The starting design is a 73-residue, three-helix minibinder set against a Mg2+ and Co2+ transporter-like protein from Methylobacterium, possibly a single domain of it. Every structure and binding effect described here is a computational prediction, not a measurement.

Target: MEHRRAVILTFARGETCLHPLDRFPLEDRRQRLTHALWVDLLAATSEEIALVSATLHVELFSPDELHEIEESSRIFVEQDDLNLICWLPSFEGEVPINMPVGLIADHERLISMRQGDFPAFRTYTEPRRRSGLPRVASSADMLVDLLDTIVGHLASTLRTLEQDLNSLTTEIFSDDERPRTRFPRPRGFRGRTSFRDLKGIVQRLGRRNALVANLRDSAVTLSTLIPFIIANGRHWAGPDAVARLKLVGKDIASLRDYTGQLSAEISFLLDSTMGLITIDENQSMKFLGVAALVVAFV

Starting binder: SFNFTTADYDNIVDAFELYKEEHPELSDLPDWQIFDKFLREYLKQFDFTDDQIEEMVAQLVENFDYIMYTFGD

The binder's first helix lies along a target loop, whose Phe183 is surrounded by binder side chains including Phe4, Ile12, Tyr42, Leu43 and Phe46. The third helix rests against the target's helices, placing binder Tyr66 and Tyr69 beside target Leu211.

## Mutant 1: positions 10 and 70

For this binder, Asp10Glu/Thr70Ile is predicted to help binding. The longer Glu10, in the first helix, reaches a salt bridge with target Arg204. In the third helix, Thr70 only grazes the target, whereas Ile70 lies against target Arg207 and Arg208, probably using their aliphatic stems as a nonpolar surface. This mutant becomes the incumbent, the design on which further mutations are made.

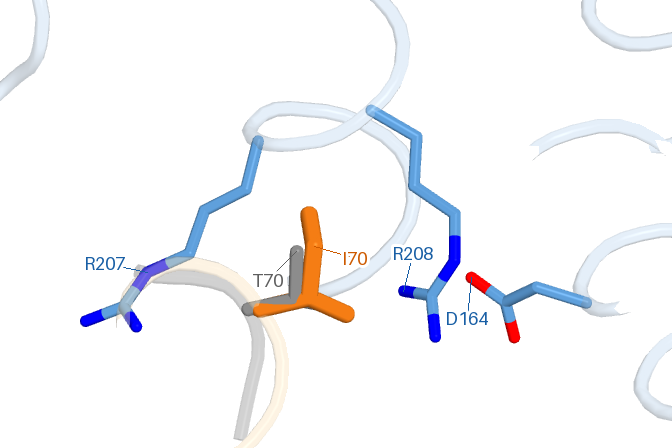
Thr70Ile, with the old side chain gray, the new one orange, and target Asp164, Arg207 and Arg208 blue. Throughout, dashed lines are the polar contacts of just the one model drawn; the description keeps to bonds found in a majority of the models.

## Mutant 2: positions 18 and 65

With Leu18Phe/Asp65Leu, the modelled complex seems far more loosely bound. Phe18 meets target Pro186 and Phe189, as leucine does. Leu65 stays against target Phe91 and Pro119 but forfeits the aspartate's salt bridge to target Arg122, a plausible cost, although neither mutation is tested alone. The incumbent stands.

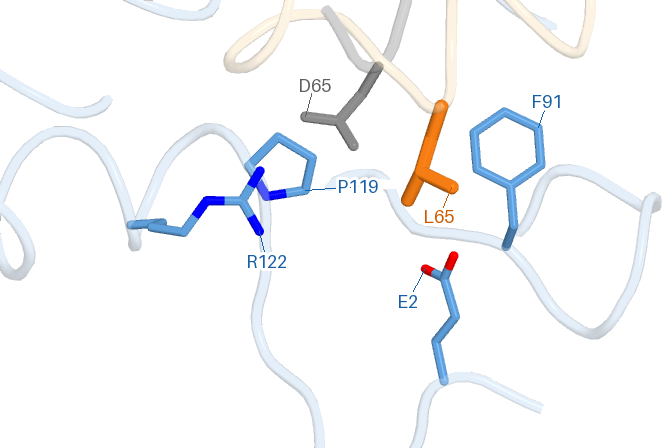
Asp65Leu beside target Phe91, Pro119 and Arg122.

## Mutant 3: position 8

Predicted engagement of the target by the Asp8Glu mutant is essentially unchanged. Either acid in the first helix forms a salt bridge with target Arg182, which may be why losing the hydrogen bond to target Thr181 is tolerated. Asp8 stays.

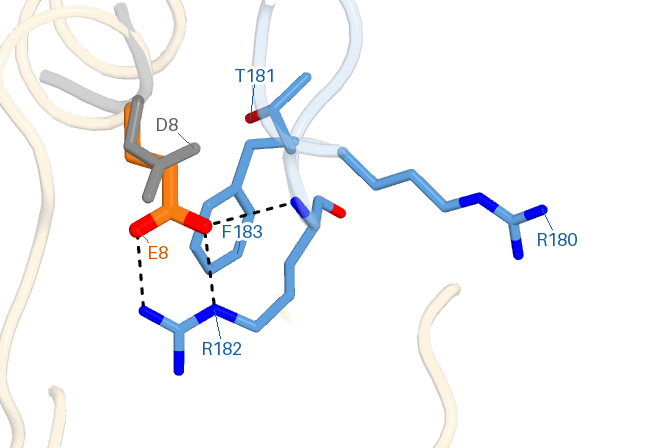
Asp8Glu beside target Thr181, Arg182 and Phe183.

## Mutant 4: position 70

The reversion Ile70Thr is predicted to give a poorer binder than the incumbent. Packing against target Arg207 and Arg208 fades, and binder Glu10 loses its bridge to target Arg204. This isolates a contribution from Ile70, which is retained.

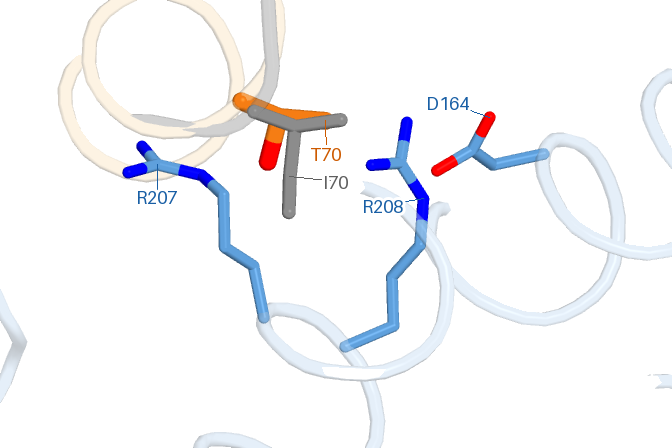
Ile70Thr near target Asp164, Arg207 and Arg208.

## Mutant 5: positions 2 and 48

After Phe2Leu/Phe48Ser, computed affinity holds. Both positions lie in binder loops. Residue 2 only brushes target Gln163 in either form, while Ser48 gives up the contact with target Phe183, suggesting that this part of its enclosure is dispensable. Neither mutation is adopted.

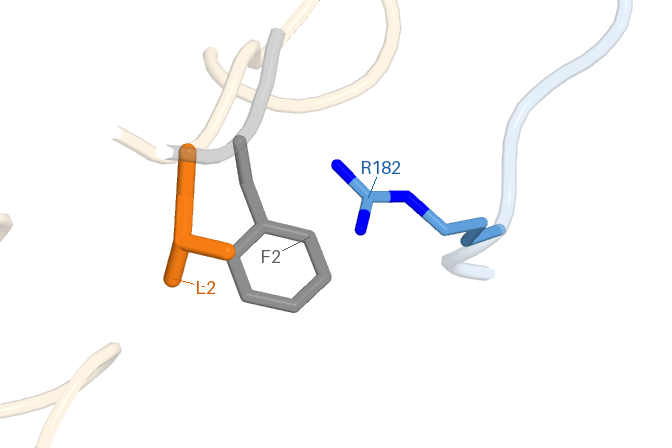
Phe2Leu with target Arg182.

## Mutant 6: position 3

Asn3Ala is binding-neutral in the prediction. This loop residue loses its hydrogen bond to target Gln163 and its backbone bond to target Arg182. Such bonds near a chain end may be worth little more than bonds to water. Asn3 remains.

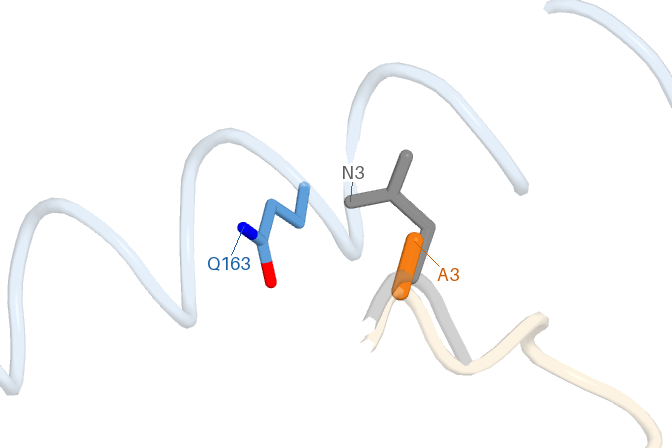
Asn3Ala near target Gln163.

## Mutant 7: position 6

With Thr6Glu, the modelled complex seems more tightly bound. Threonine, early in the first helix, hydrogen-bonds to target Ser167. Glutamate instead lies against target Leu168 and pairs with target Arg204 and Arg208, while binder Tyr9 gains a hydrogen bond to target Asp164. Matching the arginines' charge apparently outweighs some lost contacts along the third helix. This mutant becomes the incumbent.

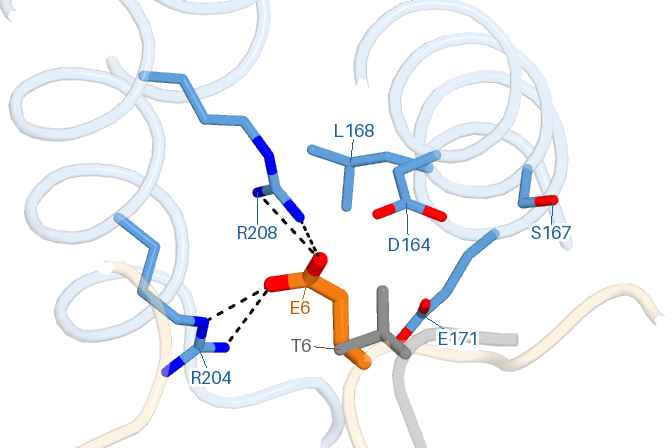
Thr6Glu among target Ser167, Leu168, Arg204 and Arg208.

## Mutant 8: positions 1 and 70

Predicted engagement by the Ser1Thr/Ile70Met mutant wanes. Residue 1 has no lasting contact in either form. Met70 reaches target Leu211 but loses contact with target Arg204 and a backbone hydrogen bond to target Arg207, and binder Glu6 loses its bridge to target Arg208. Branched isoleucine may seat this region better than flexible methionine. Both mutations are dropped.

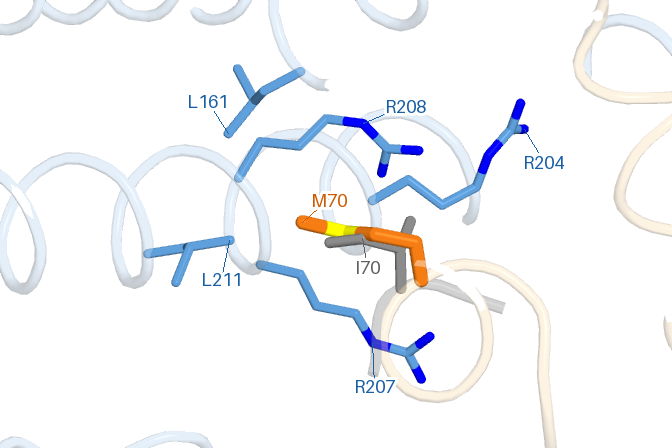
Ile70Met among target Arg204, Arg207, Arg208 and Leu211.

## Mutant 9: position 4

Phe4Leu is expected to make a poorer binder than the incumbent. Leucine in this loop still touches target Phe183 and adds a backbone hydrogen bond to target Ser167, but binder Ala7 loses its packing, and Asp8 its hydrogen bond, with target Thr181. An aromatic ring may position the target loop better. Phe4 stays.

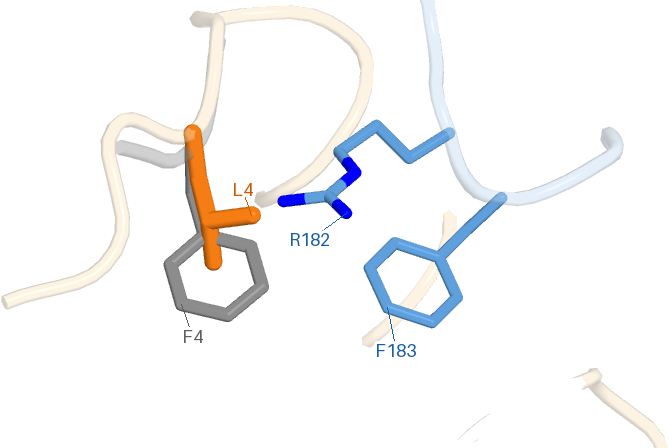
Phe4Leu beside target Arg182 and Phe183.

## Mutant 10: positions 3 and 66

As a result of Asn3Leu/Tyr66Leu, predicted affinity falls steeply. Leu3 trades a backbone bond to target Arg182 for contact with target Gln163. Tyr66 fits against target Leu161 and Leu211 and hydrogen-bonds to target Asp164 and Arg208; the shorter Leu66 does none of this. Since position 3 tolerates alanine, losing the tyrosine is the likelier cause. The incumbent is unchanged.

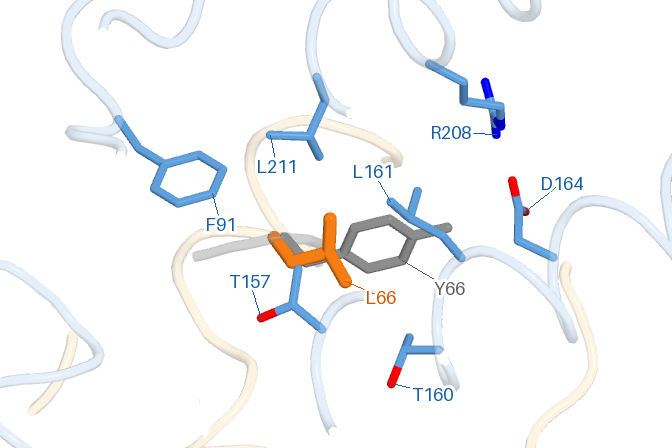
Tyr66Leu among target Leu161, Asp164, Arg208 and Leu211.

## Mutant 11: positions 42 and 71

Tyr42Gln/Phe71Asn is predicted to hinder binding severely. In the second helix, Gln42 loses the tyrosine's contact with target Phe183. In the third, Asn71 exchanges packing against target Arg204 for a backbone hydrogen bond to target Arg192. Smaller polar side chains probably bury less surface at both sites, though the effects cannot be separated. Both rings are kept.

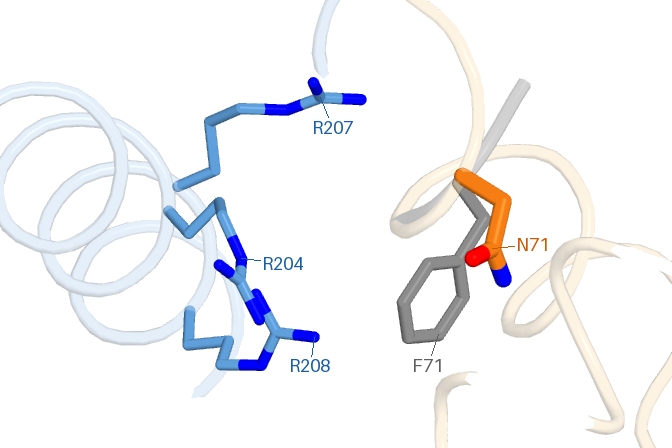
Phe71Asn near target Arg204, Arg207 and Arg208.

## Mutant 12: positions 11 and 43

With Asn11Arg/Leu43Lys, the computed complex seems much more loosely bound. Arg11 preserves the asparagine's hydrogen bond to the backbone of target Phe183 but brings positive charge close to target Arg185. Lys43, in the second helix, loses the leucine's contact with target Phe183. Repulsion and lost nonpolar packing may both contribute, and the mutant is set aside.

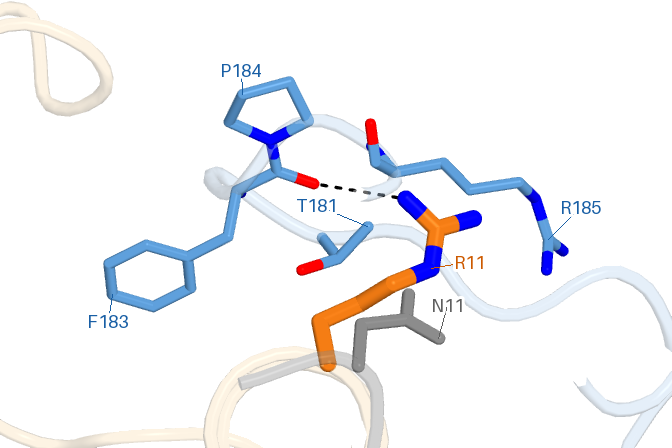
Asn11Arg beside target Phe183, Pro184 and Arg185.

## Mutant 13: position 32

Engagement by the Trp32Tyr mutant is predicted to stay about the same. The smaller ring, in the second helix, keeps contact with target Arg122 and releases target Glu126, so the extra reach of tryptophan appears to add little. The incumbent keeps Trp32.

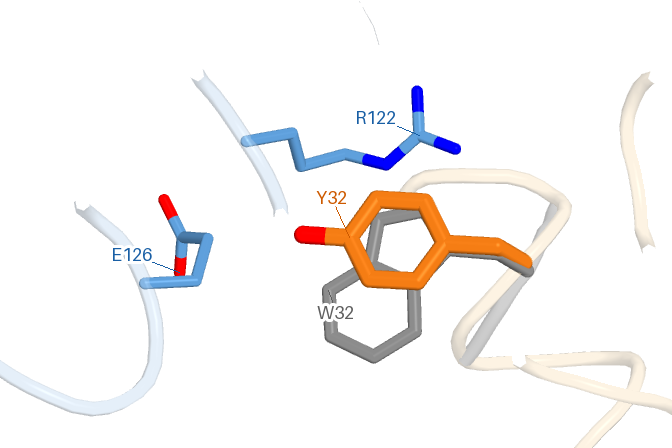
Trp32Tyr beside target Arg122 and Glu126.

## Mutant 14: positions 66 and 70

Tyr66Val/Ile70Lys is expected to give a far poorer binder than the incumbent. The mutant cannot be placed reliably on the target, so no new contacts explain the result. On chemical grounds, valine lacks the tyrosine's reach and hydroxyl, and lysine would put positive charge where Ile70 meets the target's arginines. Neither is carried forward.

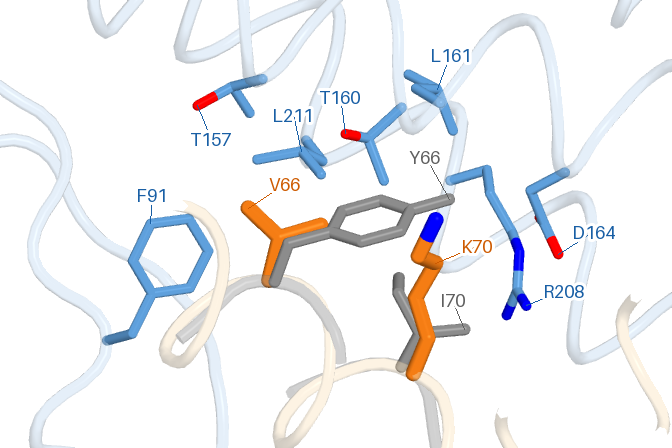
Tyr66Val/Ile70Lys with target Leu161, Asp164, Arg208 and Leu211.

## Mutant 15: position 4

As a result of Phe4Met, computed affinity decreases. Like leucine, methionine maintains contact with target Phe183, yet the same interactions with target Thr181 disappear. This strengthens the inference that ring shape matters here beyond hydrophobicity. Phe4 again stays.

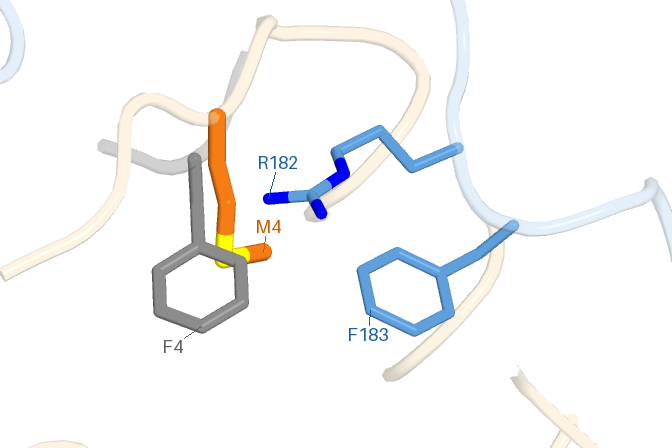
Phe4Met beside target Arg182 and Phe183.

## Mutant 16: positions 4 and 66

For this binder, Phe4Ala/Tyr66Glu hinders predicted binding. Ala4 no longer reaches target Phe183, although binder Phe2 moves in against it. Glu66 keeps contact with target Leu211 but lacks the tyrosine's hydrogen bonds to target Asp164 and Arg208. The contacts do not clearly explain why the penalty is milder than in the earlier Tyr66 mutants. The incumbent stands.

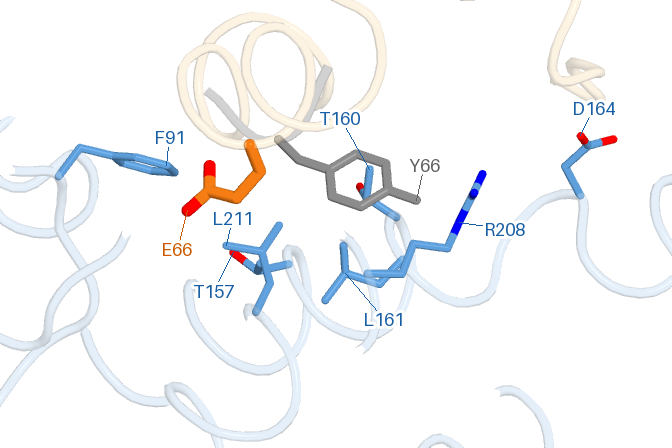
Tyr66Glu among target Phe91, Thr157, Asp164 and Leu211.

## Mutant 17: positions 14 and 66

With Asp14Asn/Tyr66Phe, the modelled complex seems far more loosely bound. Asn14, in the first helix, stays against target Pro186 and adds target Phe189. Phe66 preserves most of the ring's packing but cannot hydrogen-bond to target Asp164 or Arg208, and binder Tyr9 also parts from that aspartate. The missing hydroxyl is a plausible cause, though the lost charge at position 14 may contribute. Neither mutation is kept.

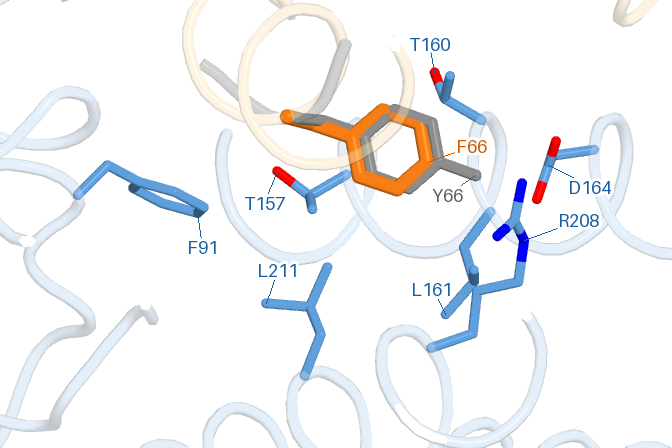
Tyr66Phe among target Leu161, Asp164, Arg208 and Leu211.

## The final design and what the target favors

The best design is mutant 7, which carries Thr6Glu/Asp10Glu/Thr70Ile. It is predicted to bind far better than the starting design, and its interface is modelled with confidence.

Final binder: SFNFTEADYENIVDAFELYKEEHPELSDLPDWQIFDKFLREYLKQFDFTDDQIEEMVAQLVENFDYIMYIFGD

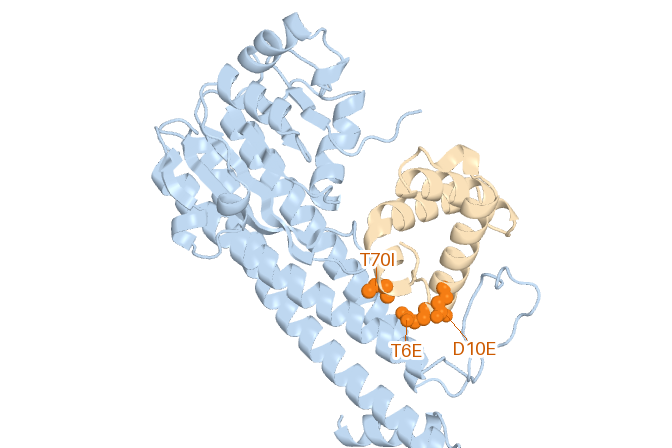
The final complex, with the target pale blue, the binder pale orange and the side chains that differ from the start as orange spheres.

At target Arg204, Arg207 and Arg208, the predictions favor a binder that complements both charge and nonpolar surface, with glutamate at position 6 and isoleucine at 70. Binder Glu10 suits this pattern, although its own contribution is not isolated. Around target Phe183, they favor phenylalanine at binder position 4 over leucine or methionine.

Evidence from paired mutations, and thus less certain, supports keeping binder Tyr66 for its ring and hydroxyl, Asp65 opposite target Arg122, a neutral Asn11 along the target loop, and large nonpolar surfaces at Tyr42, Leu43 and Phe71. Binder positions 2, 3, 8, 32 and 48 tolerate the substitutions tried. The predictions argue against placing positive charge beside the target's arginines, and against putting polar side chains where the binder packs closely with the target, at positions 42, 43, 70 and 71.